# Side-chain swaps in a minibinder against signal peptidase I

The target was signal peptidase I from an Actinomycetota bacterium.

Target sequence: MRTRRNVAGLLAVTALAIGLLKGRVRRYLIKEGSMMPTLAPDDFVMATRLTRRPNRGDVVIVQHPEHPEMDVVKRVIGLPGETIDISAGQVHIDGSVLAEPWADGPTHPDGEWHLGPDDIFVLSDARSLTLADSRTFGPVDGSNTLWKVTAVYWPLRHRQRL

Starting minibinder: MSYKNYKKKFFVKPGDKVTLILVDENDNVILMKDIDKNPEYQGVAIPEDFLYDAEEDFPGLTDEEIIEELKKLK

Predicted complex (target, then binder):
């Protein structure tokens, strides 16, 4: 009978170390509760650099469009070329209601945005806690380097993969 | 107010707030402000590479001394 070592675990740790050294993985401290219940205030997260456009529903770190010295964490809701409509407490993409299992509460205020070829539309998950997302500052430039949040690694009680 | 022309960026926490510090090419501090709990930038994400703890990383130093040490960093 052959005894197997946990090679998969060793490879995963090594890949993480390489990703950190090559600038493909970053760690962030998240402030405030705009992404609750997905992320709590003072969560430490791991993020990977996106080499392609994000997927809808990705949690990303973006440069704040009005305060470029700072980054913020938001969820990708709208993708390049789409029309985003908020009405009756719901988000619509190109006329169809978007299922949003991540959202905490209905989405307000009403609005409509037409995304250009490099635009993404981002929202906080805690829809009533704050409007400091694309509802206020509009679409953001998705052609810039984006970082996708992939895990909360600290504190231990919040540890999870996204 | 938007600051695009900085050379160095640091985030320094005492236990209950985080201060953003920007330094220009001449080692002048051009911005120093508390960035947490501001309703305008909810959900700030602070890279750990630029995050320092005043008590753990600079024990016994005054705020002015911490800034001078940060200026020596790359």
């Amino acid at each position: 009978m052959r005894t197997r070592r946990n090679v998969a675990g060793l490879l995963a740790v090594t890949a993480l170390a390489i990703g950190l050294l090559k600038g493909r993985v970053r760690r962030y401290l998240i402030k405030e509760g705009s992404m609750m219940p997905t992320l709590a205030p003072d969560d430490f997260v791991m993020a990977t650099r996106l080499t392609r456009r994000p997927n809808r529903g990705d949690v990303v770190i973006v440069q704040h469009p009005e305060h470029p010295e700072m980054d913020v964490v938001k969820r990708v809701i709208g993708l390049p070329g789409e029309t985003i409509d908020i009405s009756a407490g719901q988000v619509h993409i190109d006329g169809s209601v978007l299922a949003e299992p991540w959202a905490d509460g209905p989405t307000h205020p009403d609005g409509e945005w037409h995304l250009g070829p490099d635009d993404i539309f981002v929202l906080s998950d805690a829809r009533s806690l704050t409007l400091a997302d694309s509802r206020t500052f509009g679409p953001v430039d998705g052609s810039n380097t984006l970082w996708k949040v992939t895990a909360v690694y600290w504190p231990l009680r919040h540890r999870q993969r996204l | 107010m938007s600051y695009k022309n900085y050379k160095k960026k640091f985030f320094v926490k005492p236990g209950d707030k985080v201060t953003l510090i920007l330094v220009d090419e001449n080692d002048n501090v051009i911005l120093m402000k508390d960035i947490d709990k501001n309703p305008e930038y909810q959900g700030v994400a602070i890279p750990e590479d630029f995050l320092y703890d005043a008590e753990e990383d600079f024990p016994g130093l005054t705020d002015e001394e911490i800034i001078e040490e940060l200026k020596k960093l790359k």

No experiment underlies the structures or binding outcomes described here; all are computed predictions.

## Round 1: L31Y/G43Y

Binder L31 only grazed target E69, whereas G43, in the binder's fourth strand, hydrogen-bonded through its backbone to target E32 and V73. Replacing both with tyrosine was predicted to destabilize the complex severely, and the starting design remained the current lead. The variant could not be placed reliably. A ring may not fit where glycine brought the backbones so close, although the swaps were not tested separately.

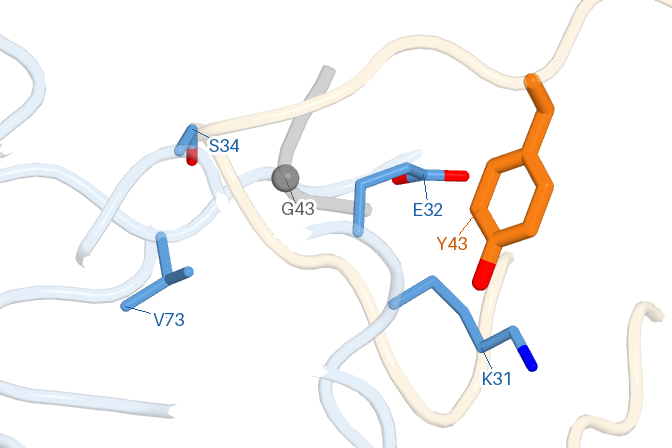
G43Y overlaid on the earlier pose near target K31, E32, S34 and V73, with the old residue gray, the new one orange and target residues blue. These views use one predicted model apiece and draw its polar contacts as dashes; the text goes by what most predictions agree on, which may be fewer bonds.

## Round 2: S2K/G43T/P47Q

This round changed binder G43 again, along with S2, which rested against target P68, and P47, which lay against target Y28. A large destabilization was predicted, and no trustworthy binding mode emerged. Threonine branches close to the backbone and might crowd position 43, while glutamine lacks the rigid ring that proline offered Y28.

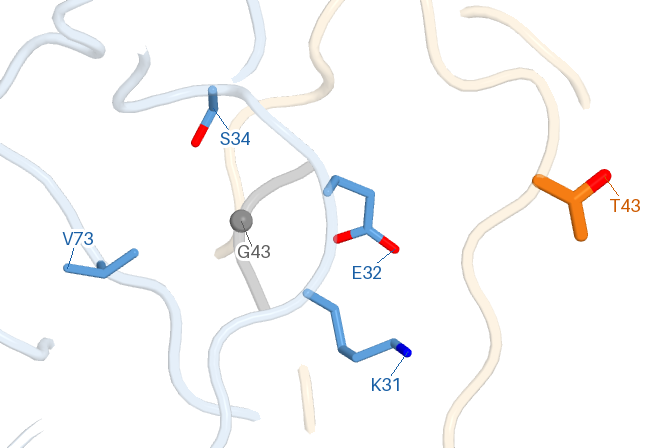
G43T superimposed on the earlier pose, with target K31, E32, S34 and V73.

## Round 3: L20Y/E40F/E48G

Binder L20 touched target E69 and M70, and E40 hydrogen-bonded to target H67. Binder E48 formed a salt bridge and backbone pairing with target R27, lay against F44 and hydrogen-bonded to Y153. The triple swap was predicted to leave the complex far less stable. Its placement was uncertain. Removing the side chain that engaged R27 and Y153 was a plausible cause, though not an isolated one.

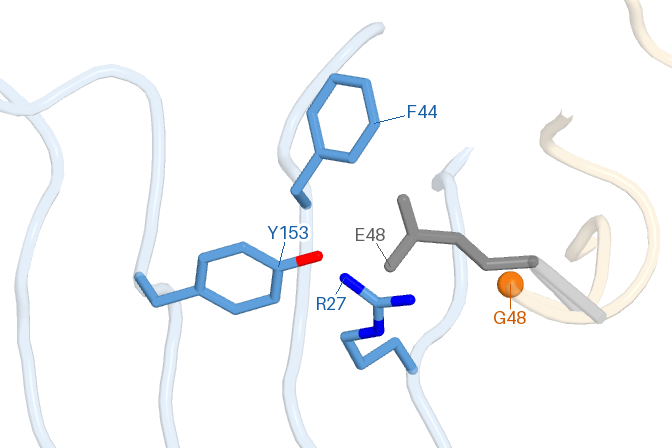
E48G beside target R27, F44 and Y153.

## Round 4: Y3L/L20Y

L20Y, at the contact with target E69 and M70, was now combined with a swap of binder Y3, whose backbone hydrogen-bonded to E69. The prediction was a sharp drop in complex stability. Neither new residue kept a consistent contact, and binder S2 and K9 let go of target P68 and E69. These losses showed a loosened N-terminal region but did not explain so large a penalty.

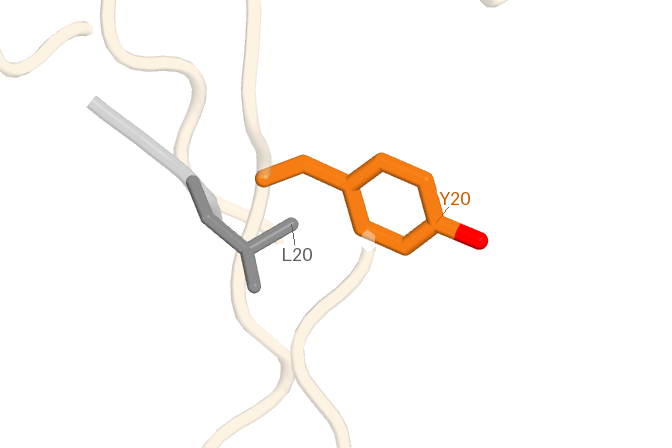
L20Y with the old binder laid onto the new pose, no target residue being near enough to draw.

## Round 5: P47I/E48W

These neighboring binder positions served adjacent target residues: P47 contacted Y28, and E48 engaged R27 as well as F44 and Y153. Together the swaps were predicted to destabilize the complex greatly. No dependable pose was found. Extra hydrophobic bulk apparently could not substitute for proline's shape, glutamate's charge, or both.

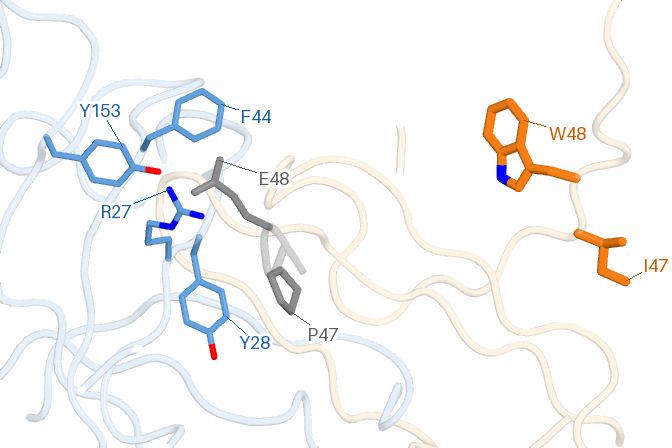
P47I/E48W placed on the earlier pose, alongside target R27, Y28, F44 and Y153.

## Round 6: V18Y/Q42D

Binder V18 leaned on target K31. Binder Q42 touched target E32 and T130, and its backbone hydrogen-bonded to K74. Predicted stability was essentially unchanged, so the current lead stayed.

Y18 reached target L29 as well as K31. D42 kept the old contacts and added a hydrogen bond to the backbone of target S34, but brought a negative charge close to E32. Binder S2 and Y3 lost their contacts. Gains and costs may have cancelled.

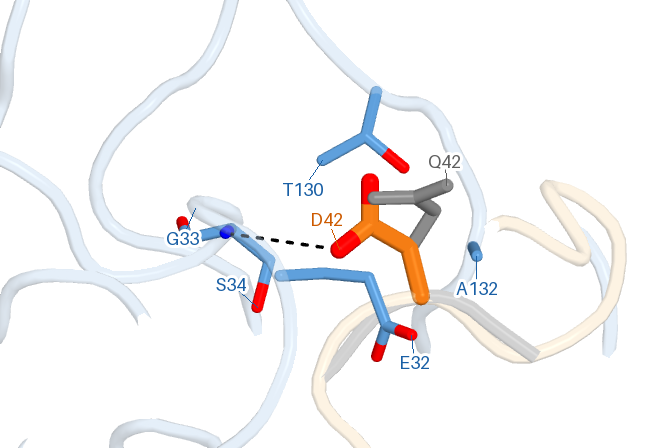
Q42D among target E32, G33, S34, T130 and A132.

## Round 7: Y41L/I46A

Binder Y41 sat against target H67 and M70, while I46 paired its backbone with target L29 and covered L29 and K31 with its side chain. This pair of swaps was predicted to destabilize the complex.

L41 retained its neighbors and added target H64. A46 preserved only the backbone pairing, and binder S2, Y3 and K9 lost their contacts. Alanine was probably too short to cover the nonpolar surface at L29 and K31, though Y41L may have contributed.

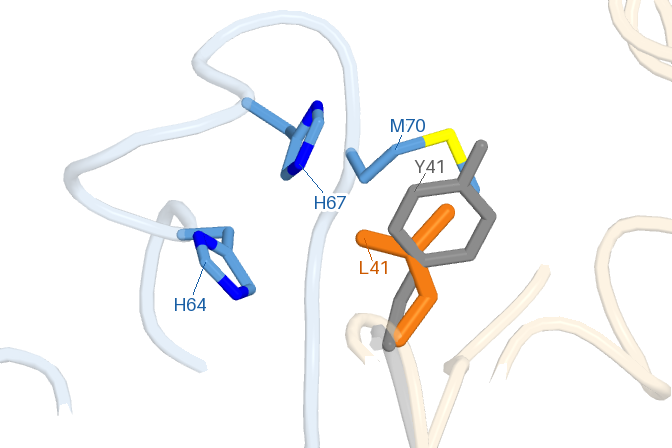
Y41L next to target H64, H67 and M70.

## Round 8: Y3F/E48L/L51F

Here binder Y3 had a backbone bond to target E69, E48 held the salt bridge with R27, and L51 touched L29. A much less stable complex was predicted, with no convincing arrangement of the chains. Leucine can supply neither a charge for target R27 nor a side-chain hydrogen bond for Y153, which may account for part of the loss.

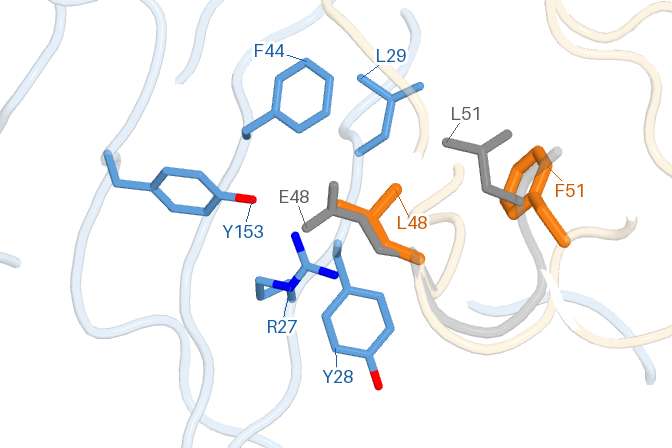
E48L/L51F with target R27, Y28, L29, F44 and Y153.

## Round 9: A45R/I46V

Binder A45 nestled against target Y28 and I61 and paired its backbone with D71; I46 ran alongside target L29 and K31. The swaps were predicted to be strongly destabilizing, and the binder's position became unreliable. A long, charged arginine in a snug, largely nonpolar site seemed a likelier cause than the modest shortening to valine.

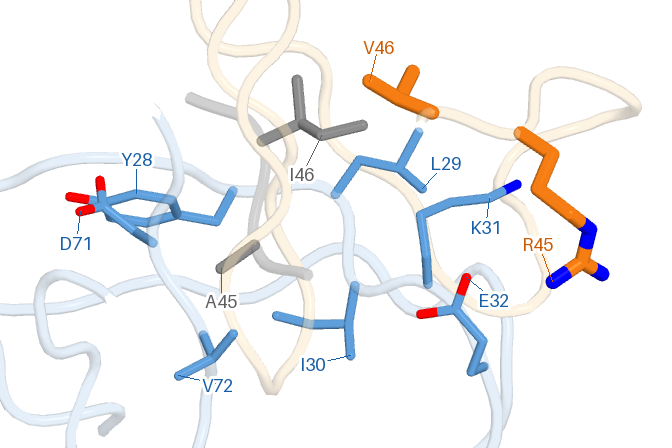
A45R/I46V overlaid on the earlier pose, near target Y28, L29, K31, D71 and V72.

## Round 10: V18G/K37Q/E48M

Before these swaps, binder V18 touched target K31, K37 brushed E32, and E48 engaged R27, F44 and Y153. The variant was predicted to form a less stable complex than the current lead.

The pose shifted. G18 and Q37 made no lasting contact, and binder S2, Y3 and K9 disengaged, while binder V29 and M32 reached target F44 and L29, respectively. M48 kept the backbone pairing and lay against target R27, Y28 and F44, but lacked the salt bridge and the bond to Y153. Flexible methionine seemed able to fill glutamate's space without replacing its polar role.

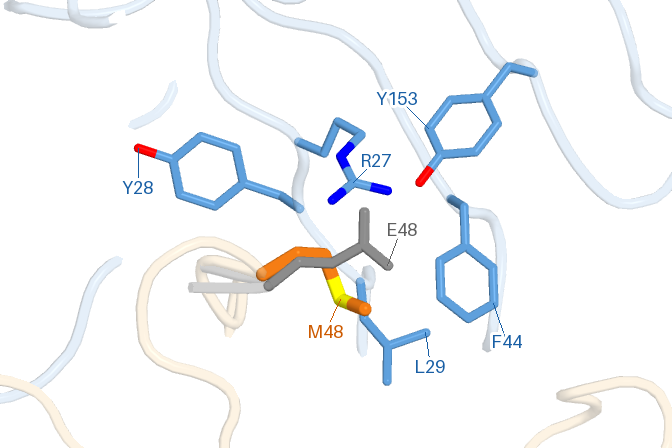
E48M surrounded by target R27, Y28, L29, F44 and Y153.

## Round 11: K37N/P47V

Binder K37 had only a glancing contact with target E32, and P47 rested on Y28. Swapping both brought a large predicted destabilization and left the binding mode unresolved. Valine resembles proline in size but does not lock the backbone, so rigidity may matter at position 47. A cost from losing lysine near an acidic residue could not be excluded.

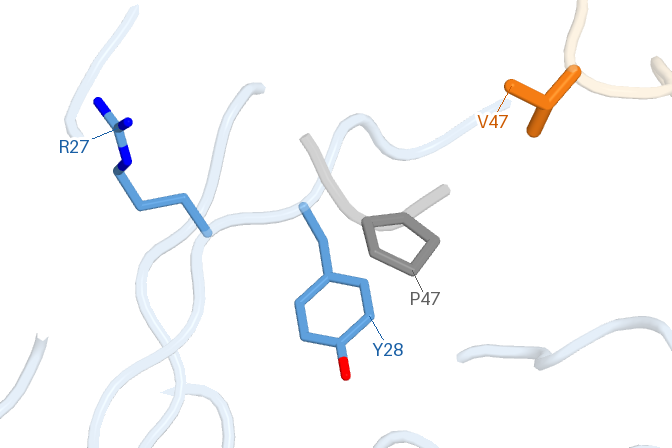
P47V superimposed on the earlier pose beside target R27 and Y28.

## Round 12: Y6W/L20M/V44L

Binder Y6 touched target E69, L20 touched E69 and M70, and V44 made backbone hydrogen bonds to K31 and E32. The combination was predicted to destabilize the complex markedly.

W6 lost its contact, M20 only skimmed target M70, and binder S2, Y3 and K9 detached. L44 kept the bond to target K31, lost that to E32 and gained side-chain contact with K31 and M70, while binder Q42 acquired a hydrogen bond to E32. The broad retreat from E69 may have outweighed these gains.

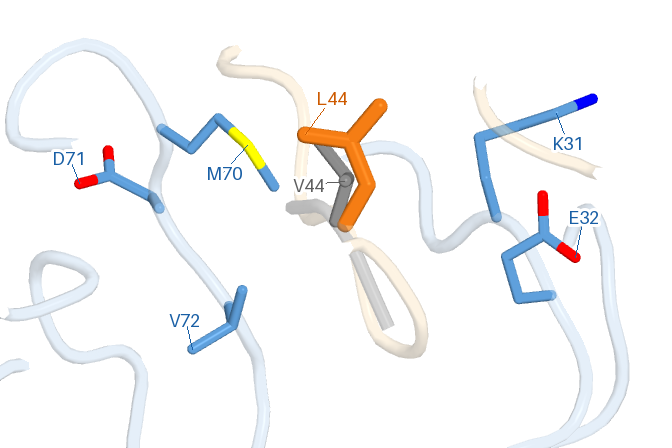
V44L amid target K31, E32, M70, D71 and V72.

## Round 13: G43N/V44E/P47H

All of these swaps fell in the binder's fourth strand, where G43 bonded to target E32 and V73, V44 bonded to K31 and E32, and P47 met Y28. Predicted stability fell steeply, and no credible pose remained. Crowding at position 43, an acid near target E32 and D71, and loss of the proline could each have disturbed the strand pairing.

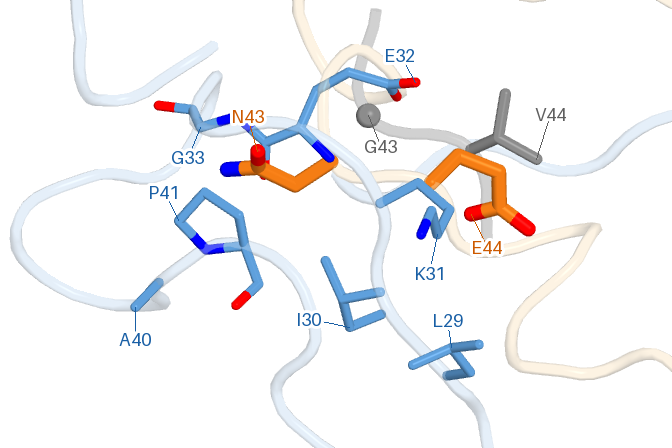
G43N/V44E laid onto the earlier pose, with target residues including L29, I30, K31, E32 and G33.

## Round 14: K4Y/K37E/P47A

Binder K4 contacted target P68, K37 lay at the fringe of E32, and P47 contacted Y28. These swaps were predicted to destabilize the complex heavily, and the binder could not be located with confidence. Alanine offers target Y28 less surface and frees the backbone, while glutamate at binder position 37 might repel target E32.

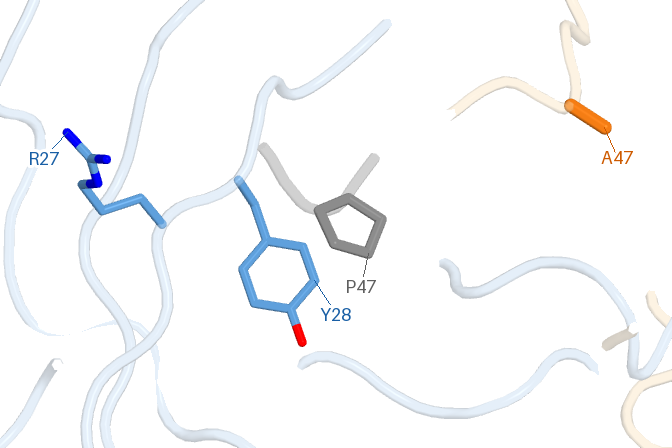
P47A on the earlier pose, next to target R27 and Y28.

## Round 15: L22D/G43T/P47L

G43T and another swap of binder P47, at the contacts with target E32, V73 and Y28, were joined by a change to L22, which touched target E69. A major loss of stability was predicted. The pose was undetermined, as with every earlier change at position 43 or 47, and aspartate near E69 may have added repulsion.

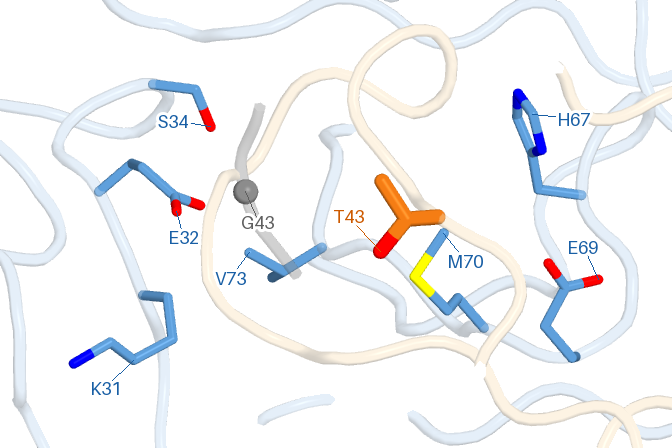
G43T overlaid on the earlier pose, with target residues including K31, E32, S34, M70 and V73.

## Round 16: K37M/Y41F/V44K

Binder K37 grazed target E32, Y41 lay on H67 and M70, and V44 paired its backbone with K31. The modelled complex was greatly destabilized and had no well-defined geometry. Lysine at position 44 would put a positive charge beside target K31, a possible cause that could not be separated from the accompanying swaps.

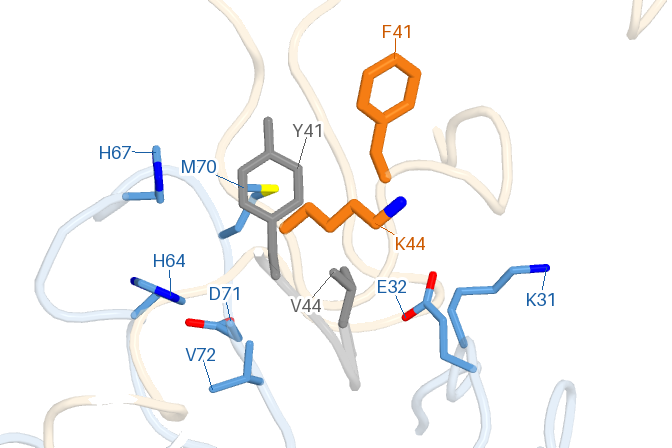
V44K/Y41F placed on the earlier pose near target K31, E32, H64, H67 and M70.

## Round 17: P14L/V44L

Binder P14 had no persistent contact with the target, and V44 bonded through its backbone to target K31 and E32. The two swaps were predicted to stabilize the complex, and this variant became the current lead.

L14 stayed clear of the target. L44 retained its backbone bonds and extended onto target K31 and M70. Binder A45 gained contact with target V72, although Y3 lost its bond to E69 and I46 its side-chain contact with L29. Leucine's longer nonpolar reach plausibly helped, but an indirect effect of P14L remained possible. V44L had also appeared in round 12, so its benefit, if any, depended on the accompanying swaps.

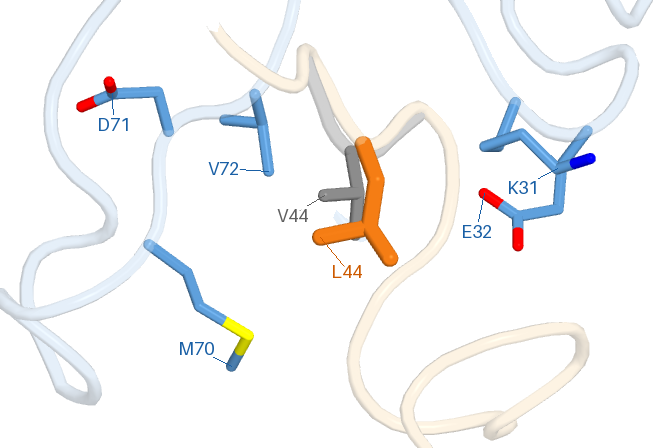
V44L with target K31, E32, M70, D71 and V72.

## Round 18: L20Y/N26E/M32S

In the new current lead, binder L20 still touched target E69 and M70, while N26 and M32 had no regular partners on the target. Further stabilization was predicted, and all three swaps were carried forward.

The pose shifted. Binder S32 hydrogen-bonded to target K31, E26 came just within reach of W154, D27 engaged W154, and V29 met L29. Y20 made no consistent contact, and binder K9, I35 and Y41 released target E69, M70 and H67, respectively. The new contacts may have compensated for leaving the E69 loop, which could explain why L20Y was tolerated here, unlike in rounds 3 and 4. No single swap could be credited.

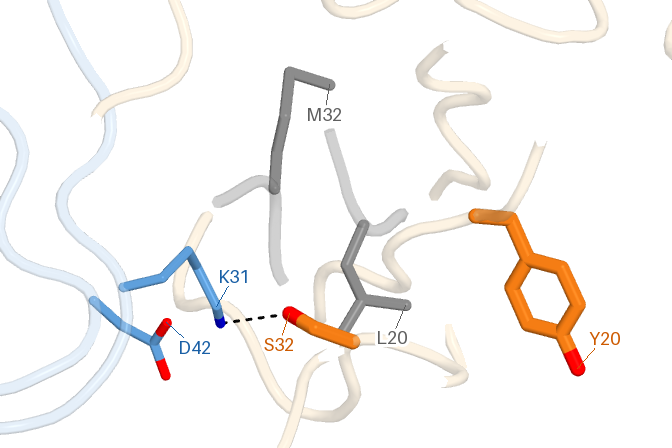
L20Y/M32S with the old binder laid onto the new pose, near target K31 and D42.

## The final design and what the target favors

The best design overall carried P14L/L20Y/N26E/M32S/V44L. It was predicted to form a far more stable complex than the starting design, with a confidently modelled interface.

Final sequence: MSYKNYKKKFFVKLGDKVTYILVDEEDNVILSKDIDKNPEYQGLAIPEDFLYDAEEDFPGLTDEEIIEELKKLK

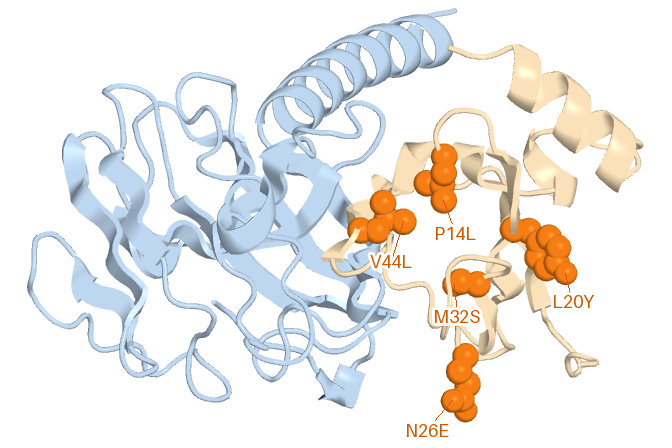
The whole final complex, with the target pale blue, the binder pale orange and side chains that differ from the start as orange spheres.

The predictions favored an interface built on binder residues 43 to 48, whose backbone paired with target R27, L29 and K31 on one side and D71 and V73 on the other. Along this stretch they favored glycine at 43, a nonpolar leucine at 44 against target K31 and M70, and a small alanine at 45 against Y28, I61 and V72. They also favored a substantial aliphatic side chain at 46 over target K31, proline at 47 against Y28, and glutamate at 48 for R27 and Y153.

Around this core, the final model placed polar binder residues S32 and D36 at target K31, the latter in a salt bridge, and D27 and N28 at target W154. Binder Q42 hydrogen-bonded to the backbone of target G33 and S34, Y41 covered M70, and the nonpolar V29 and L51 met target L29. The initial contacts with target P68 and E69 appeared dispensable in this pose.

The predictions argued against any side chain at binder position 43, charge at 44, a large charged residue at 45, shortening at 46, replacing proline 47 or removing the acid at 48. Because every swap was made in combination, these preferences remained inferences, best supported at positions 43, 47 and 48, where varied replacements all accompanied predicted destabilization.